A tyrosine near the N-terminus ends a long stretch of strand in our target, an M15 family metallopeptidase from Janibacter. The binder is a 63-residue miniprotein that meets the target with two helices and a strand.

Target sequence: MNETAVEVIYPQYGGMTPDRRHASVMVVLDVIGISAPDARSRRTSMTLDVRLRKGHTWQVREVLIPQTQNRAATVPQEVQDLLSSQRIDLPRMARLDLVSNRVAPELVTVMTALTRRWHLSVQVLRAGHPENVFATNRRSNHSLGRAVDLWALDRVPVIDHDRSPWRRVMEAAAELGANEVGGPVDLAGPAFFTDLVHQDHLHVAVESKTNNNS

Starting binder: MKFEKKIKKIEKLIGIYFLIRNEKDFKEALSVFASVYIKIIVDDDDDDDDDFEKFFKYLKKLL

The two are predicted to dock like this:
């Protein structure tokens, strides 16, 4: 008999509609398959976009599961270096985004530079994130391969505002060229922002509005 | 302040383990889990502590 278990790695708040009847939580989890008779276990991670509706209680309306992508014929060296780094935890779908060349090179460079100073725990790059910003029709920088969400820094969750080095990481990301840096506090400078969604993670994006040369 | 209380609750959610027999059980566990998380993030009512403990006991039964 085969058994499947799920271990929750981290939930990330995705926002709530103004009428407070719809919400999103992005969940990174490990799926653990145990095969009898040999009791071998297989573990893989996923990032799920969980959409909820409030009736008497919050109920799951929809779970969005990302599609897999094929590995690119060539994978840039900087991407290979990031994938082999022990200073970053990448869920499976983020690894697939990277090996399929669906992540902007500028973002890979920022992530790589950050890993030289801190360990990064990635929630999501592209796959598993909603295509649009929650409750809007605007495309997310995640769906364009230009954003990463980080839920822990040096293995301290960002929600632990007293212990997590979120300020230093936010500052470094902006210095490295990120133009959207969201986190617990709106730091001084044009790249920084905060809101209720960005209290439990950092958002780092490398593009300006509409084109690759920004 | 209230972030310390939130962190302790969130730490209990990290690493929670579900046995999944079918898609319906998975969705139900996710629903309970996600609704607790939303309450932690957006609500600070002390009544939420009772709801959290009930949820945590329910999840332990599934594990």

All structures and outcomes here are computed, so every verdict on binding is a prediction. Each step mutates the baseline, the best binder so far.

## Step 1: Y37I and I41V

Problem: Which way does affinity move with Y37I and I41V?

Solution: Sharply downward, the prediction says. In the binder's second helix, Tyr37 lies against the target's Pro11, Gln12, Tyr13 and Val25, hydrogen bonding to Asp200 and the Pro11 backbone. Binder Ile41 also touches Tyr13. The variant cannot be placed reliably. Isoleucine lacks tyrosine's reach and hydroxyl, a plausible cause, though the shorter valine may contribute.

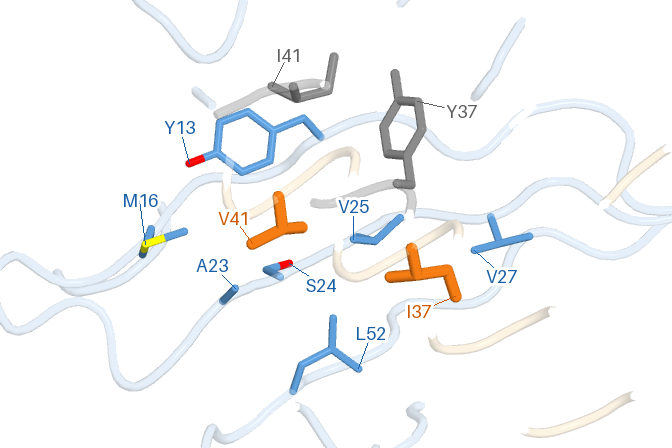
Y37I and I41V near target Tyr13 and Val25, with old side chains gray, new ones orange and target residues blue. Each close-up shows one of several predicted models, with close polar atoms joined by dashes; a bond that most other predictions lack is treated as absent in the text.

## Step 2: F26L and S35Y

Problem: How does predicted affinity change with F26L and S35Y?

Solution: It holds about steady, so the baseline stays. Both are in the second helix. Phe26 reaches the target's Val6, Leu29 and Leu48, while leucine makes no lasting contact. Ser35 only grazes target Leu52 and Trp58, while tyrosine rests against Trp58. A loss and a gain may cancel, or neither may matter much.

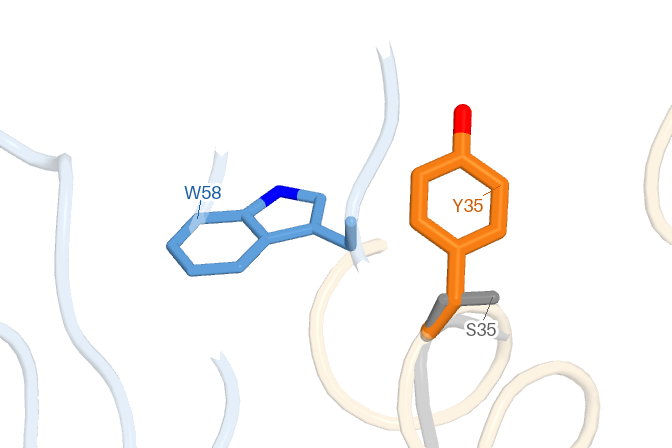
S35Y beside target Trp58.

## Step 3: K6R

Problem: After K6R, how well does this binder bind?

Solution: Probably better than before, and K6R joins the baseline. Neither lysine nor arginine at this first-helix position holds a contact with the target. The one new neighbouring pair, binder Glu11 and target Asp160, should repel, so the contacts don't explain the gain.

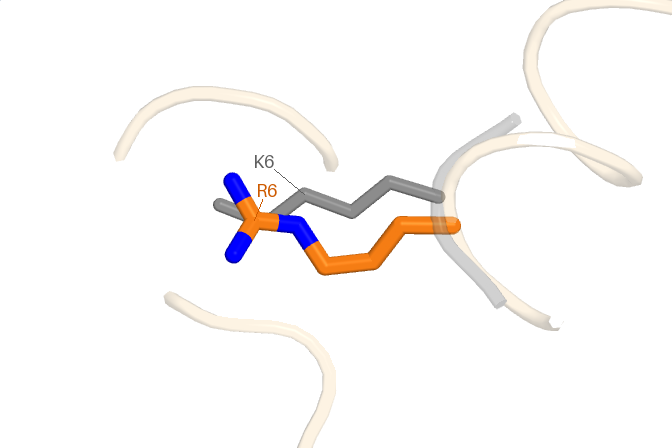
K6R, with no target residue close enough to draw.

## Step 4: Y17E

Problem: What verdict does Y17E earn for binding?

Solution: Neutral; predicted binding is roughly flat, and Tyr17 stays. From the binder's strand, its ring touches the target's Ala5, Glu7 and Ile32. Glutamate keeps only Glu7, putting two negative charges together. That this costs so little suggests the ring contributes little.

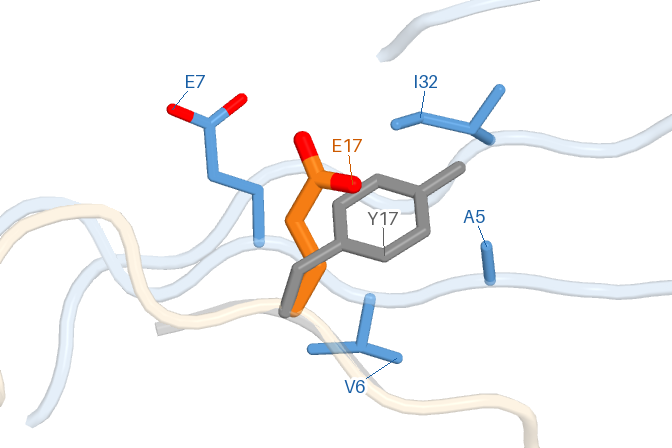
Y17E near target Ala5, Glu7 and Ile32.

## Step 5: I20E and S31T

Problem: Where do I20E and S31T send affinity?

Solution: Far downward in the prediction, so both are dropped. Ile20, just past the binder's strand, makes a backbone hydrogen bond with target Thr4 and leans on Val6. Ser31, in the second helix, touches target Val60. No dependable bound structure emerges. A charge beside Val6 could be costly, as could a branched threonine in the helix.

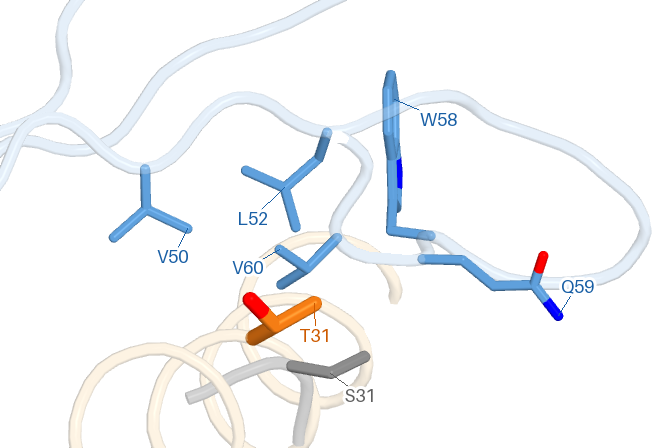
S31T laid onto the earlier design's pose, near target Gln59 and Val60.

## Step 6: I14M and Y37R

Problem: What happens to predicted affinity with I14M and Y37R?

Solution: It falls steeply, and the baseline stands. Ile14, in the loop before the binder's strand, touches target Tyr10, and binder Tyr37 lies against target Pro11, Tyr13 and Val25. The variant's position is uncertain. Arginine could in principle pair with target Asp200, but it may cover this largely nonpolar patch poorly. Both replacements of Tyr37 come with a second mutation, so its role remains an inference.

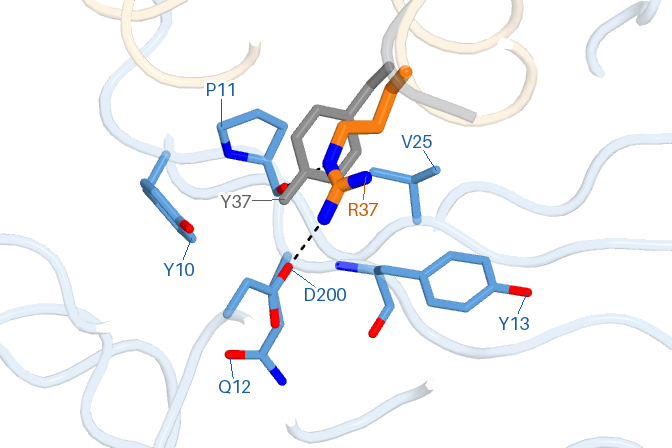
Y37R near target Pro11, Tyr13, Val25 and Asp200.

## Step 7: I10Y

Problem: How well does the binder bind with I10Y?

Solution: Probably less well, so Ile10 stays. This first-helix isoleucine touches the target's Ile159, and tyrosine adds target Tyr10 and Pro157. Other contacts shift: binder Phe18, Ser31 and Ile41 gain some, while Ile14, Ile16 and Val42 lose their hold on target Tyr10, Val8 and Met16, respectively. The larger ring may displace its neighbours from better positions.

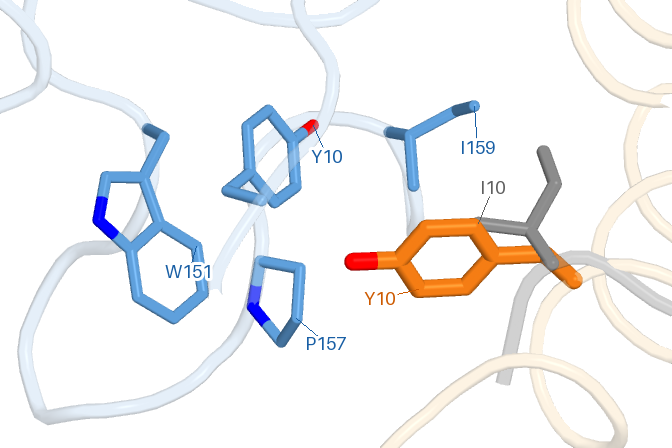
Binder mutation I10Y near target Tyr10, Pro157 and Ile159.

## Step 8: F18L and F33Q

Problem: What is the verdict on F18L and F33Q?

Solution: Strongly unfavourable; predicted binding drops, and neither is kept. In the binder's strand, Phe18 meets target Val6 through both its ring and backbone hydrogen bonding. In the second helix, Phe33 covers target Val8, Pro11 and Val27. The variant finds no convincing placement. Leucine is smaller and glutamine is polar, so either could weaken this hydrophobic contact.

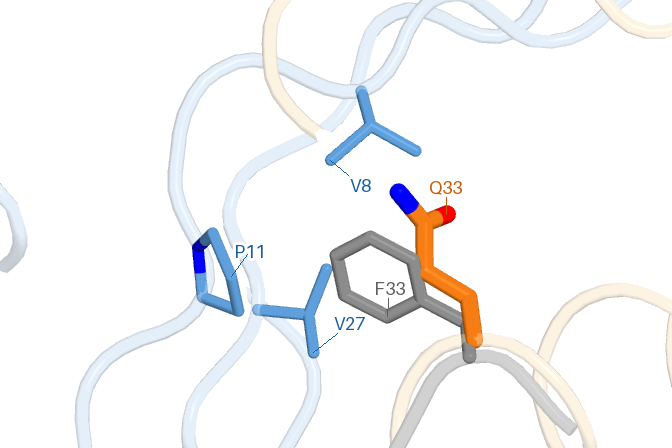
F33Q near target Val8, Pro11 and Val27.

## Step 9: I16Q

Problem: In which direction does I16Q move affinity?

Solution: Downward, by prediction, so Ile16 remains. This binder strand residue pairs its backbone with target Val8 and sets its side chain against the same valine. With glutamine, the complex is no longer modelled reliably. Glutamine can make the same backbone bond, so the loss probably reflects isoleucine's greasy surface or its preference for strands.

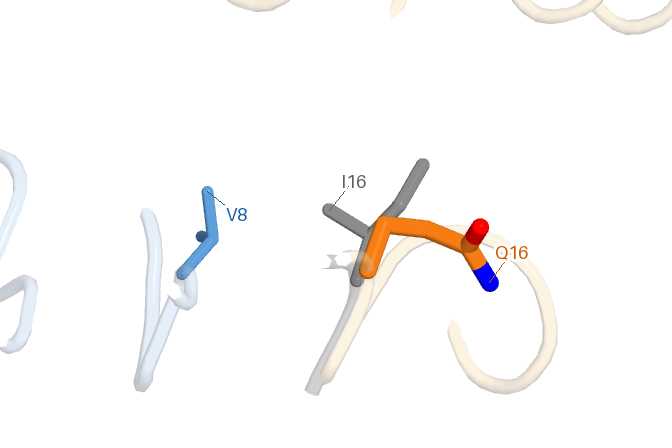
I16Q beside target Val8.

## Step 10: F18N and I41V

Problem: How does predicted affinity respond to F18N and I41V?

Solution: It falls a long way, and the baseline is unchanged. Binder Phe18 normally rests on target Val6, and binder Ile41 on target Tyr13. There is no trustworthy structure of the variant to compare. Asparagine is small, polar and a poor strand former, which makes it a suspect, but I41V is never tested alone.

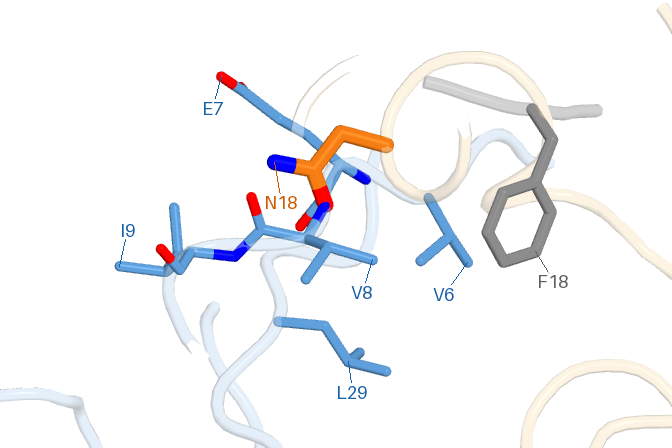
F18N laid onto the earlier design's pose, near target Val6 and Val8.

## Step 11: F18K and I38R

Problem: With F18K and I38R in place, how well does it bind?

Solution: Probably far less well, so both are discarded. Phe18 again gives up its ring beside target Val6, while Ile38, in the second helix, sits among target Val25, Leu52 and Trp58. The variant has no settled binding position. Both mutations bring charges to hydrophobic surfaces, where shedding water is likely to be costly.

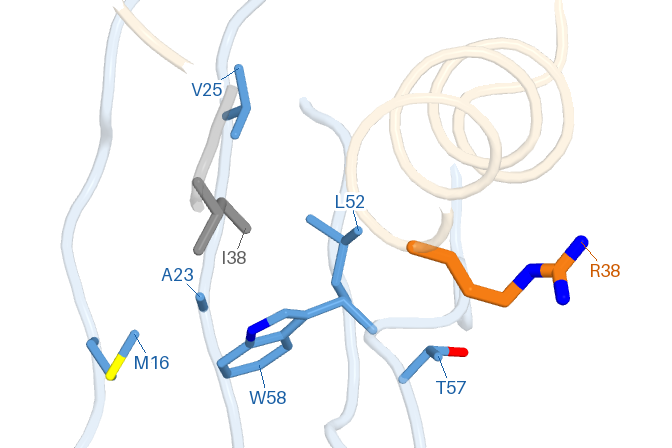
I38R laid onto the earlier design's pose, near target Val25, Leu52 and Trp58.

## Step 12: S31E and V42A

Problem: What verdict would you give S31E and V42A?

Solution: Favourable; predicted binding goes up, and both enter the baseline. In the second helix, Glu31 touches target Val60 as serine did. Ala42 keeps valine's contact with target Met16, loses Tyr13 and gains a backbone hydrogen bond to Arg20. Binder Tyr37 shifts its hydrogen bond from the target's Pro11 backbone to that of Tyr13. Binder Ile14 and Ile20 gain contacts, while Ile38 loses target Val25. The helix may be reseating, though neither mutation can take sole credit.

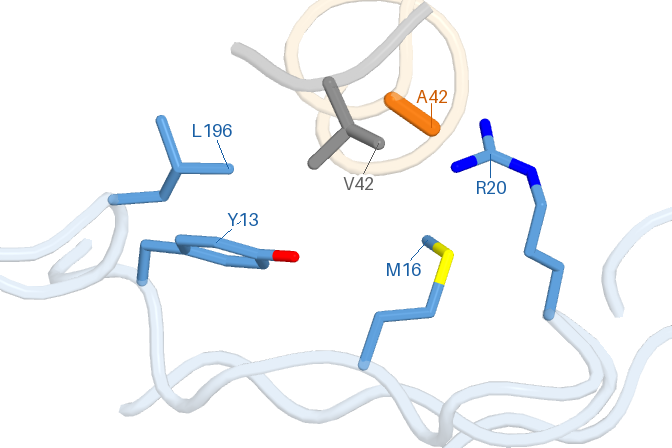
V42A near target Tyr13, Met16 and Arg20.

## Step 13: E11M and R21K

Problem: Which way does affinity go with E11M and R21K?

Solution: Upward in the prediction, and both carry forward. In the first helix, Glu11 touches target Ile159 but sits near the negative Asp160. Methionine removes that repulsion and reaches target Pro157. Binder loop position 21 stays out of steady contact with either side chain, and binder Asp43 gains a salt bridge to target Lys54. E11M offers the readier explanation, but it is not isolated.

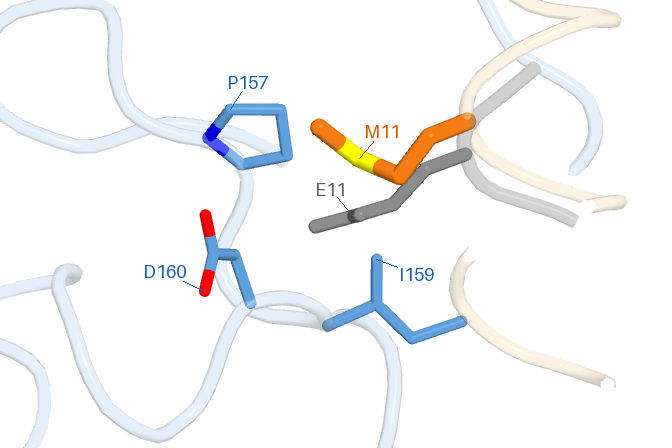
E11M near target Pro157, Ile159 and Asp160.

## Step 14: I7A and D44R

Problem: What do I7A and D44R do to predicted affinity?

Solution: It rises, making this the new baseline. In the first helix, Ala7 still touches target Ile159, as isoleucine did. Binder Phe3 and Met11 now reach Ile159 too, and Phe3 adds target Gln199, so the smaller residue may let the helix settle closer. In the loop after the second helix, Asp44 only brushes target Arg20, and arginine puts a like charge beside it. That contact doesn't explain a gain.

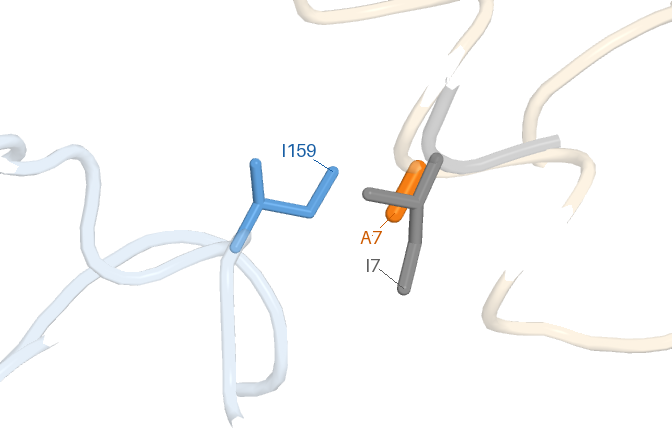
I7A beside target Ile159.

## Step 15: G15N and I20Q

Problem: After G15N and I20Q, how well does the binder hold on?

Solution: Probably far less well, so neither is adopted. Binder Gly15 makes a backbone hydrogen bond with target Val8. Binder Ile20 makes one with target Thr4 and touches Thr4 and Val6. The variant's binding mode is unresolved. A side chain at 15 may crowd the paired strands, and glutamine, like the earlier glutamate, may suit Val6 poorly.

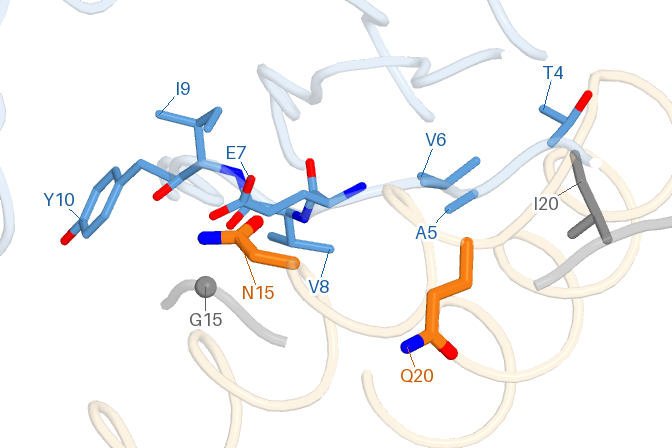
G15N and I20Q laid onto the earlier design's pose, along target Thr4 to Tyr10.

## What this target wants

The best design comes from step 14 and carries K6R, I7A, E11M, R21K, S31E, V42A and D44R. Its interface is modelled with confidence, and it is predicted to bind far better than the start.

Final binder: MKFEKRAKKIMKLIGIYFLIKNEKDFKEALEVFASVYIKIIADRDDDDDDDFEKFFKYLKKLL

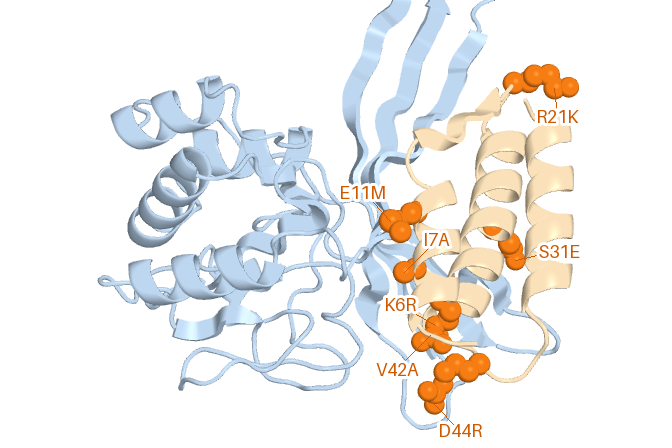
The final complex, with the target pale blue, the binder pale orange and side chains that differ from the start as orange spheres.

The predictions favor a binder strand paired with the target's Thr4, Val6 and Val8, keeping Gly15 and hydrophobic residues at 16, 18 and 20. Position 17 is more forgiving.

In the second helix, they favor Phe33 over target Val8, Pro11 and Val27, Tyr37 against Pro11 and Tyr13, and Ile38 by Leu52 and Trp58. Glu31 and Ala42 do well together. In the first helix, they favor nonpolar residues around target Pro157 and Ile159: a small Ala7, a medium Ile10 and an uncharged Met11.

The modelled results argue against tyrosine at binder position 10 and against polar or charged replacements on the hydrophobic faces of the strand and second helix. Only K6R, I10Y, I16Q and Y17E are tested singly, so the other preferences are less certain.